# Nanobody design against a TetR family regulator

The target, a TetR family transcriptional regulator from Eggerthellaceae: MSNAATMSPSPDTRPIRPLEGAGEDRRITRSKKAMRKALIELMEEYGFDGFTVNDLCARADLNRGTFYNHFKDKDDLLASLEEGVLEDLERFQAKMATLSMTQAMARAVTRQPLPLLVDLFSYLREQGDFLHAVLGDGGDVRFGPRLRDAICTNLVQSILHERYRNDSSPFVSYYVAFFASAYLGVIVRWIETGMGESPEDMARICMRLLFIKPGESIKL

The starting binder, a 122-residue nanobody: EVQLLESGGGLVQPGGSLRLSCAASGFTISEYLMSWVRQAPGKGPEWVSGITSRRGRTYYADSVKGRFTISRDNSKNTLYLQMNSLRAEDTAVYYCAKFPTYSEGPPQFYYRGQGTLVTVSS

The two are predicted to dock like this:
């Protein structure tokens, strides 16, 4: 702690973008989009270990030289996409840090969806094709735990009553681990079943699950 | 030891512009989520804008989109906020914030500096 200004409650460039019309940027973006799409399709069809860079390039309609200009191998491509999702999720961490817990709990009691969670599930839906592939049987088994730590763990910690946030007791630690792992399971279930529920529905479901106790009647 | 020093605040008329700076030391800003958080008198903190680790993707609160621009200069280890078309409701103390990585802890334990006051008044 020490030299930080407070342990508080816990805050790049030129004007916007270069003028559109540089064909290089569009060509690079198009190539990366094609490689992303090809990776997703091949992971779903064969599993990550079931295809080669040659297969990926053929699916993407790109030559090998184009692929190797951007990535060392298909592991590098997958890691780049995974890191992109985790980087995008950083914004929700910042929003959680300034969330009014009184207002968040009031919304939970009145069954209003928490806007931060609606935005989170909207983003996850936007990435749904990639997440379905990478979290599935043929994807990357290490990504689920990274996703849990990047968003689920911090979300649970952020909605804890403030008297428990600095509590070092083992119970609080297991409480966080329990619900963070459960929320990863909720996300995976939603993606696996086609994301039929809206982000608003998912935001309400996640908050309701926090308060359901053993033996309670569950209304569907 | 993490140190963040905000500067560039002041009194400005509605419609005016200011550029805030945050000199960082003790860490490399491009390795972390960096943000501007503001706090108006009598209100809780409000996240304003953020720039992600590494690639530096930028995000804005709806209340400031199109008017504010976050940026960083990695060679100077400095974060910036360009504020244009300022309004009275932008009056607040503005803090530069360094967020923990997702493996370091919850986002409520972000580091911030002393802040710089921005007053928008005629």
């Amino acid at each position: 702690m020490s030299n930080a200004a407070t342990m508080s409650p816990s805050p790049d460039t030129r004007p916007i973008r270069p003028l559109e019309g540089a064909g290089e940027d569009r060509r690079i973006t198009r190539s990366k989009k094609a490689m992303r799409k090809a990776l997703i399709e091949l992971m779903e069809e064969y599993g990550f270990d079931g295809f080669t860079v040659n297969d990926l390039c053929a699916r993407a309609d790109l030559n090998r030289g184009t692929f190797y200009n951007h990535f060392k191998d298909k592991d590098d491509l997958l890691a780049s996409l995974e890191e992109g999702v985790l980087e995008d999720l950083e914004r929700f961490q910042a929003k959680m840090a300034t969330l009014s817990m009184t207002q968040a709990m009031a919304r939970a009691v009145t069954r209003q969806p928490l806007p931060l969670l609606v935005d989170l599930f909207s983003y996850l839906r936007e990435q749904g094709d990639f997440l379905h592939a990478v979290l599935g049987d043929g994807g990357d088994v290490r990504f689920g735990p990274r996703l849990r730590d990047a968003i689920c763990t911090n979300l649970v910690q952020s909605i804890l009553h403030e008297r428990y946030r600095n509590d070092s007791s083992p119970f609080v630690s297991y409480y966080v681990a329990f619900f963070a792992s459960a929320y990863l399971g909720v996300i995976v279930r939603w993606i696996e079943t086609g994301m039929g529920e809206s982000p608003e529905d998912m935001a309400r479901i996640c908050m309701r699950l926090l308060f359901i106790k053993p033996g309670e009647s569950i209304k569907l | 030891e993490v140190q963040l020093l905000e500067s560039g605040g002041g009194l400005v008329q509605p419609g005016g512009s200011l550029r805030l700076s945050c000199a960082a030391s003790g860490f490399t800003i491009s390795e972390y989520l960096m943000s501007w958080v503001r706090q108006a008198p009598g209100k809780g903190p409000e996240w304003v804008s953020g720039i992600t680790s590494r690639r530096g993707r930028t995000y804005y609160a709806d209340s400031v989109k199109g008017r504010f621009t976050i940026s960083r200069d990695n060679s100077k280890n400095t974060l910036y906020l360009q504020m244009n078309s300022l309004r009275a409701e932008d009056t607040a103390v503005y803090y530069c914030a360094k967020f923990p990585t997702y493996s370091e802890g919850p986002p409520q334990f972000y580091y911030r500096g002393q802040g710089t006051l921005v007053t928008v008044s005629s």

The site was mostly helical. An acidic stretch, including target Glu87, Asp88 and Glu90, faced the binder's CDR2 loop, as did target Arg91. Target Ala94, Ala97 and Thr98 offered small side chains to pack against, and the binder's CDR3 reached across to target Asn154, Gln157 and Ser158.

All structures and outcomes here were computed, not measured in a laboratory. Numbering runs sequentially along each chain rather than by an antibody scheme. Each candidate was built from and compared with the parent, the best design up to that point.

Candidate 1. With tyrosine 59 changed to lysine and tyrosine 110 to aspartate, predicted recognition of the target deteriorated sharply. In the parent, Tyr59 of CDR2 had lain against target Arg91 and hydrogen-bonded to it, while Tyr110 of CDR3 had covered target Ala97. The candidate could not be placed reliably on the target. Trading two aromatic rings for charges probably cost packing, though the damage could not be apportioned.

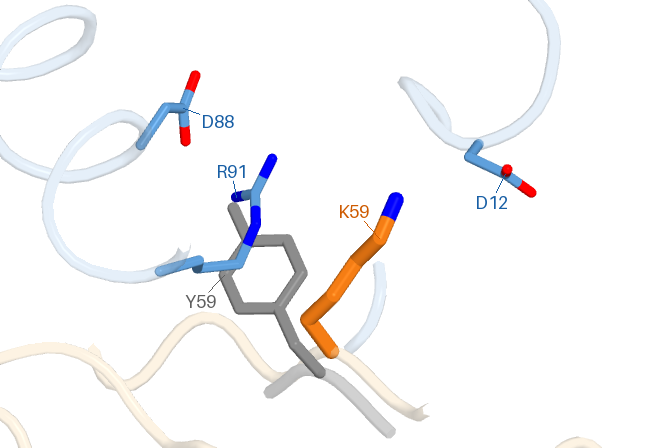
Tyrosine 59 (gray) to lysine (orange), with target Asp12, Asp88 and Arg91 in blue. In every panel, a dashed line is a polar contact in that particular model; the description keeps to bonds found in a majority of the models.

Candidate 2. The binder was altered by tyrosine 59 to arginine alone, and its modelled grip was greatly loosened. No dependable binding geometry emerged. Arginine can donate hydrogen bonds, but here it presumably set a positive charge beside target Arg91 while removing the ring that had rested there.

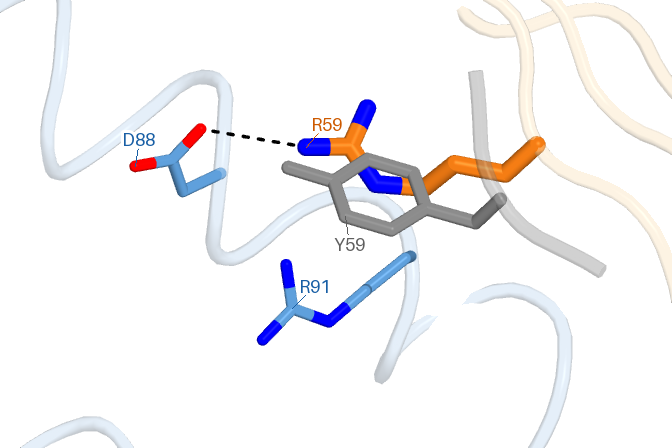
Tyrosine 59 to arginine, with target Asp88 and Arg91.

Candidate 3. For phenylalanine 99 to aspartate, the computed binding outlook was negative. This CDR3 ring had covered target Ala94 and Ala97, and without it the binder's position became uncertain. Alanine methyl groups offer a carboxylate nothing in exchange for the water it sheds, which likely explained the loss.

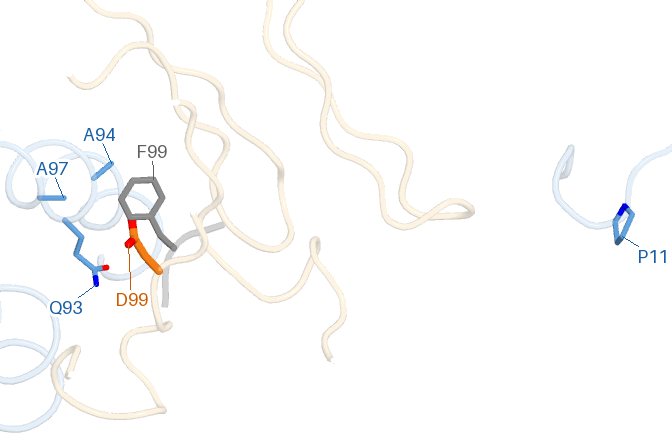
Phenylalanine 99 to aspartate, with target Pro11, Gln93, Ala94 and Ala97.

Candidate 4. The variant combining glycine 56 to histidine with tyrosine 110 to phenylalanine was predicted to be affinity-lowering. Gly56 in CDR2 had made no consistent contact, whereas binder Tyr110 had met target Ala97. No trustworthy complex was obtained. The loop may have needed glycine's flexibility, or the tyrosine hydroxyl may have mattered; the contacts did not settle it.

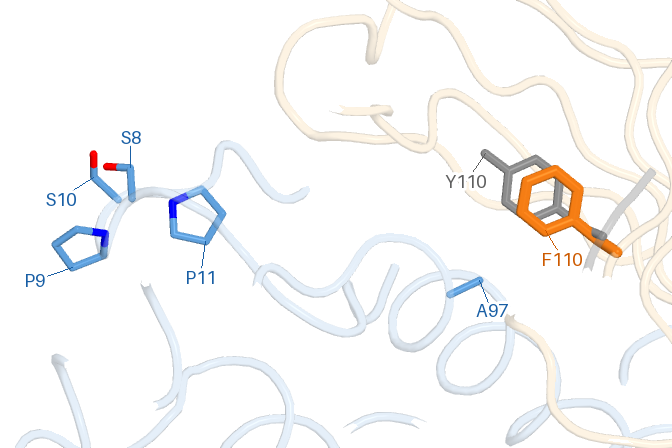
Tyrosine 110 to phenylalanine, with target Ser8, Pro9, Ser10, Pro11 and Ala97.

Candidate 5. When the binder carried leucine 33 to phenylalanine and glutamine 108 to leucine, its predicted affinity rose. In CDR1, Leu33 had packed only against target Glu90, but the larger ring also reached target Arg91 and Ala94. In CDR3, Gln108 had touched target Ala97 and hydrogen-bonded to target Ser158; leucine instead leaned on target Asn154 and Gln157. The binder shifted, losing some other CDR3 contacts while its Arg55 gained hydrogen bonds to target Ser80. Better nonpolar packing was a plausible cause, though neither replacement was tested alone. This became the parent.

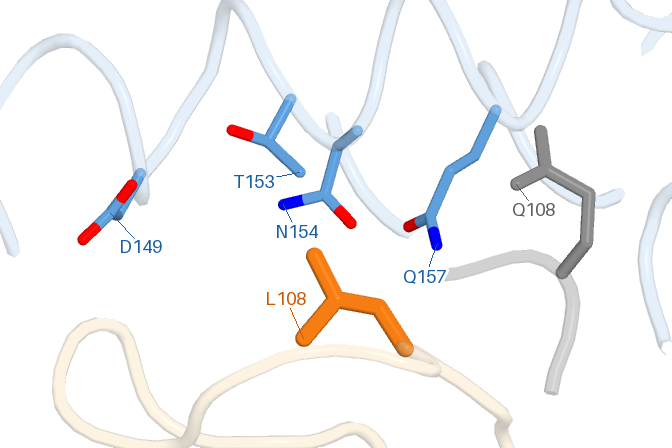
Glutamine 108 to leucine, with target Asp149, Thr153, Asn154 and Gln157, the old binder overlaid on the new pose.

Candidate 6. Serine 53 to valine with tyrosine 59 to aspartate was a large predicted impairment. Ser53 in CDR2 had hydrogen-bonded to target Glu90 through both backbone and side chain, and binder Tyr59 now bonded to target Asp88 as well as Arg91. The candidate found no convincing placement. Valine lacks a hydroxyl and aspartate lacks tyrosine's ring and reach, so either could have been responsible.

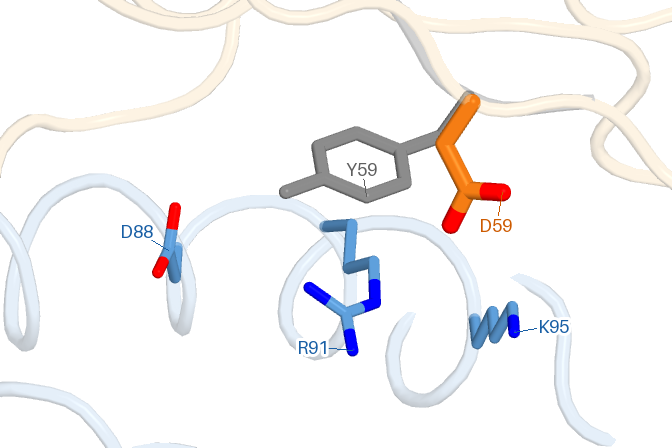
Tyrosine 59 to aspartate, with target Asp88, Arg91 and Lys95, the variant overlaid on the parent's pose.

Candidate 7. With tyrosine 59 changed to aspartate and phenylalanine 99 to methionine, modelled recognition deteriorated. The binder adopted a different pose, in which its Asp59 formed a salt bridge with target Arg91 and its Met99 kept the contact with target Ala94. A matched charge pair apparently did not make up for losing two aromatic rings.

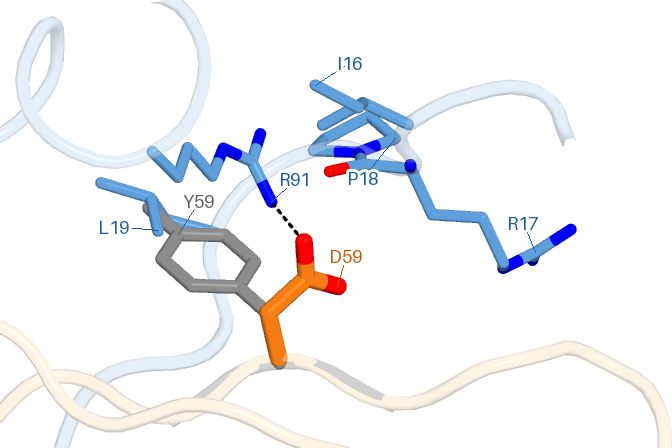
Tyrosine 59 to aspartate, with target Ile16, Arg17, Pro18, Leu19 and Arg91, the old binder overlaid on the new pose.

Candidate 8. The binder was altered by arginine 54 to lysine, and its predicted grip stayed about as it was. Both side chains at this CDR2 position only grazed target Glu87. A shift in pose added hydrogen bonds from binder Thr52 and Arg55 to that glutamate but separated framework Pro45 from target Thr98. Exchanging like charges at the rim seemed to matter little, and the parent was kept.

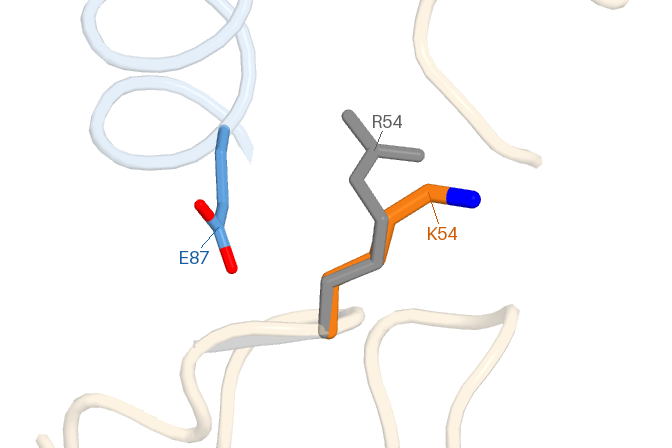
Arginine 54 to lysine, with target Glu87, the old binder overlaid on the new pose.

Candidate 9. For threonine 52 to serine with arginine 57 to threonine, both in CDR2, the computed outlook was positive. Thr52 had only brushed target Glu87 and Glu90, whereas the smaller serine sat against Glu87 and hydrogen-bonded to it. Position 57 gave up its salt bridge to target Asp88 and made no lasting contact. As the pose shifted, however, binder Arg55 took over that bridge, left target Ser80, and gained hydrogen bonds to target Gly84 and Glu87. Binder Tyr59 lost its bond to target Asp88. The loop appeared to fit the acidic stretch better overall, and both replacements were carried forward.

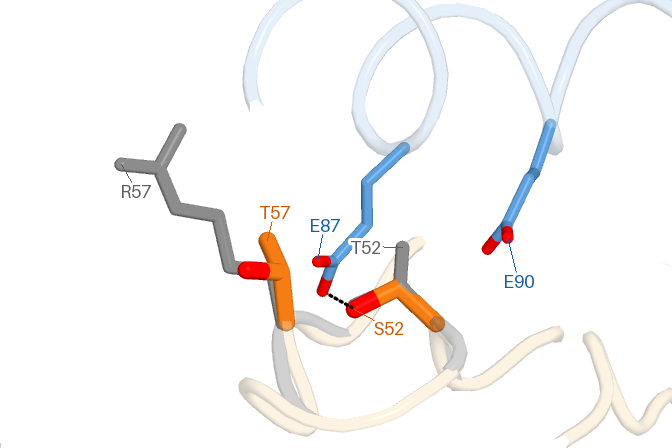
Threonine 52 to serine and arginine 57 to threonine, with target Glu87 and Glu90, the old binder overlaid on the new pose.

Candidate 10. The variant with arginine 54 to tryptophan and proline 100 to glutamine was modelled as affinity-lowering. Tryptophan merely skimmed target Arg14, Ile16 and Glu87. In CDR3, Gln100 turned a marginal contact with target Gln93 into a hydrogen bond through its own backbone. The shifted binder gained some CDR3 packing, but its Tyr102 left target Glu83 and Glu87, and its Leu108 lost a backbone bond to target Gln157. Those losses may have outweighed the gains.

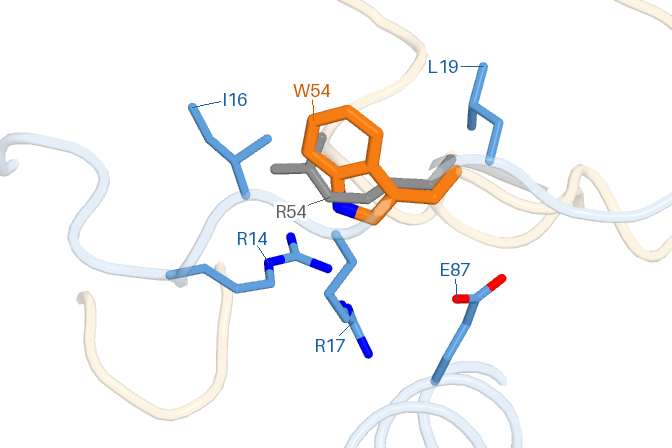
Arginine 54 to tryptophan, with target Arg14, Ile16, Arg17, Leu19 and Glu87.

Candidate 11. When the binder carried arginine 55 to asparagine and tyrosine 102 to valine, its expected affinity fell steeply. Binder Arg55 had formed salt bridges with target Glu87 and Asp88, and Tyr102 of CDR3 had spanned target Glu83, Leu86, Glu87 and Glu90. No reliable pose remained. Short, neutral asparagine cannot form those bridges, and valine was probably too small to cover the same surface.

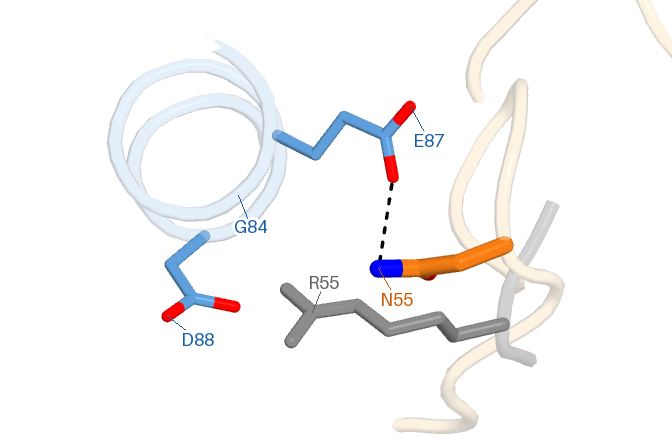
Arginine 55 to asparagine, with target Gly84, Glu87 and Asp88.

Candidate 12. Proline 107 to glutamine was a predicted improvement. This CDR3 proline had scarcely reached target Gln157, while glutamine used its backbone to hydrogen-bond with target Gln93 and Asn154. In the shifted pose, neighbouring Leu108 traded its backbone bond to target Gln157 for packing against target Met96, Ala97 and Gln157. Proline restricts the backbone and lacks an amide hydrogen, so its removal may have mattered more than glutamine's side chain. This became the parent.

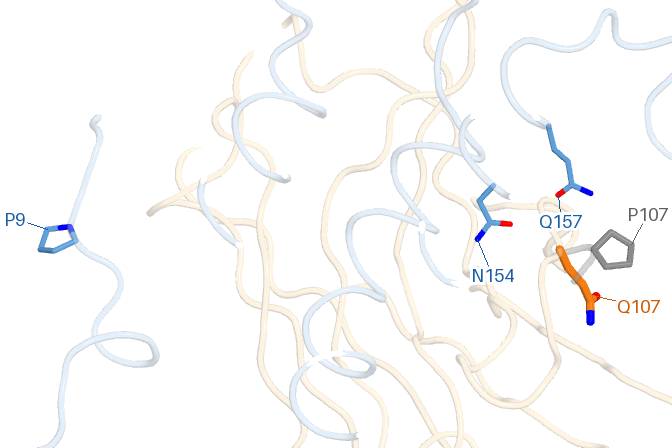
Proline 107 to glutamine, with target Pro9, Asn154 and Gln157.

Candidate 13. With arginine 54 changed to glutamate and arginine 55 to tyrosine, computed recognition deteriorated severely. Binder Arg54 had been peripheral, but Arg55 had engaged target Gly84, Glu87 and Asp88, and the candidate had no well-defined position. Removing two positive charges and adding a negative one likely set the loop at odds with this acidic surface.

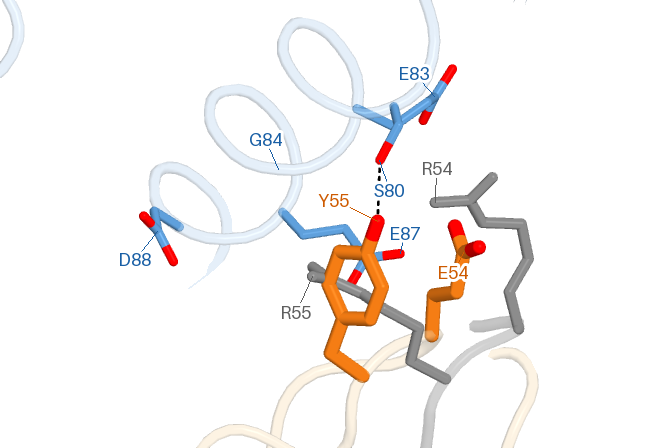
Arginine 55 to tyrosine and arginine 54 to glutamate, with target Ser80, Glu83, Gly84, Glu87 and Asp88.

Candidate 14. The binder was altered by phenylalanine 33 to arginine and tyrosine 110 to alanine, and its predicted grip was much loosened. The first ring had covered target Glu90, Arg91 and Ala94, and the second target Ala97 and Thr98. The new complex was too uncertain to read. Arginine may have been repelled by target Arg91, and alanine probably left surface uncovered.

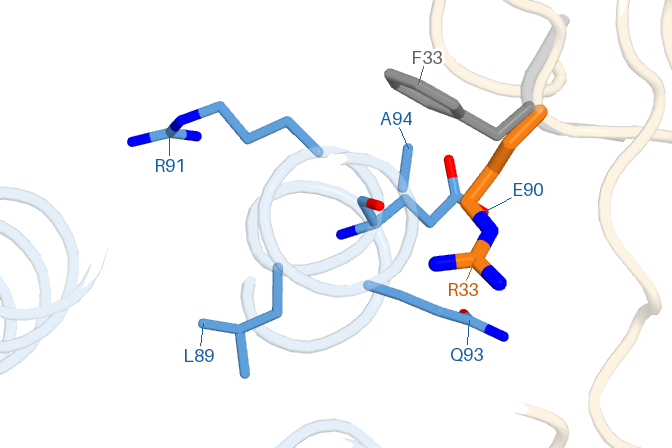
Phenylalanine 33 to arginine, with target Leu89, Glu90, Arg91, Gln93 and Ala94, the variant overlaid on the parent's pose.

Candidate 15. The variant with arginine 54 to histidine and arginine 55 to histidine was computed to be affinity-lowering. Position 54 stayed marginal. Binder His55 still touched and hydrogen-bonded to target Glu87, but both salt bridges and the contacts with target Gly84 were gone. Histidine, shorter and mostly uncharged, seemed only a partial substitute.

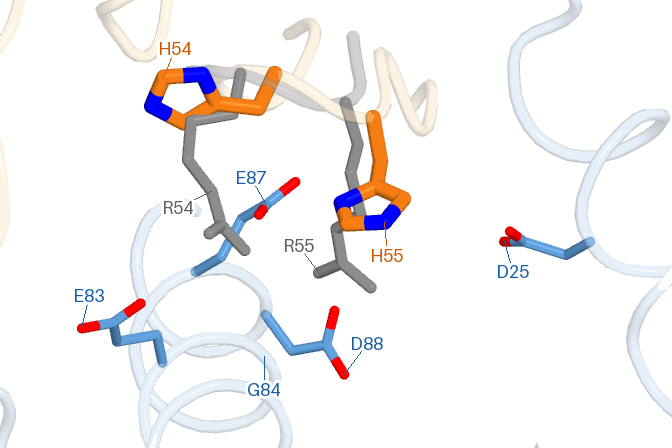
Arginines 54 and 55 to histidine, with target Asp25, Glu83, Gly84, Glu87 and Asp88.

The best design was candidate 12, which carried Phe33, Ser52, Thr57, Gln107 and Leu108. Its interface was modelled with confidence, and it was predicted to bind far better than the starting nanobody.

Its sequence: EVQLLESGGGLVQPGGSLRLSCAASGFTISEYFMSWVRQAPGKGPEWVSGISSRRGTTYYADSVKGRFTISRDNSKNTLYLQMNSLRAEDTAVYYCAKFPTYSEGPQLFYYRGQGTLVTVSS

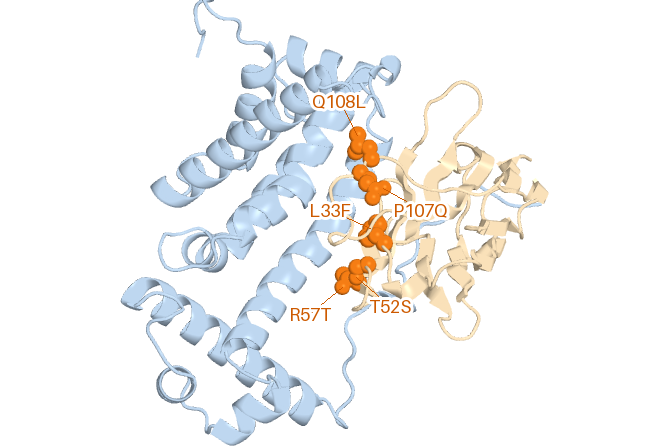
The final complex, with the target pale blue, the binder pale orange and the side chains that differ from the start as orange spheres.

Against target Glu87, Asp88 and Glu90, the predictions favored a long, positive side chain at binder position 55 and small hydroxyl-bearing residues at 52 and 53. They favored aromatic rings at binder positions 33, 59, 99, 102 and 110, with the cleanest evidence for Tyr59 against target Arg91 and Phe99 over target Ala94 and Ala97. In CDR3 they also preferred a backbone free to hydrogen-bond at 107, beside a leucine at 108. Binder positions 54 and 57 contributed little direct contact in the final model. The changes to avoid were charges in place of the packing rings and loss of Arg55, although that arginine was only ever replaced alongside another residue.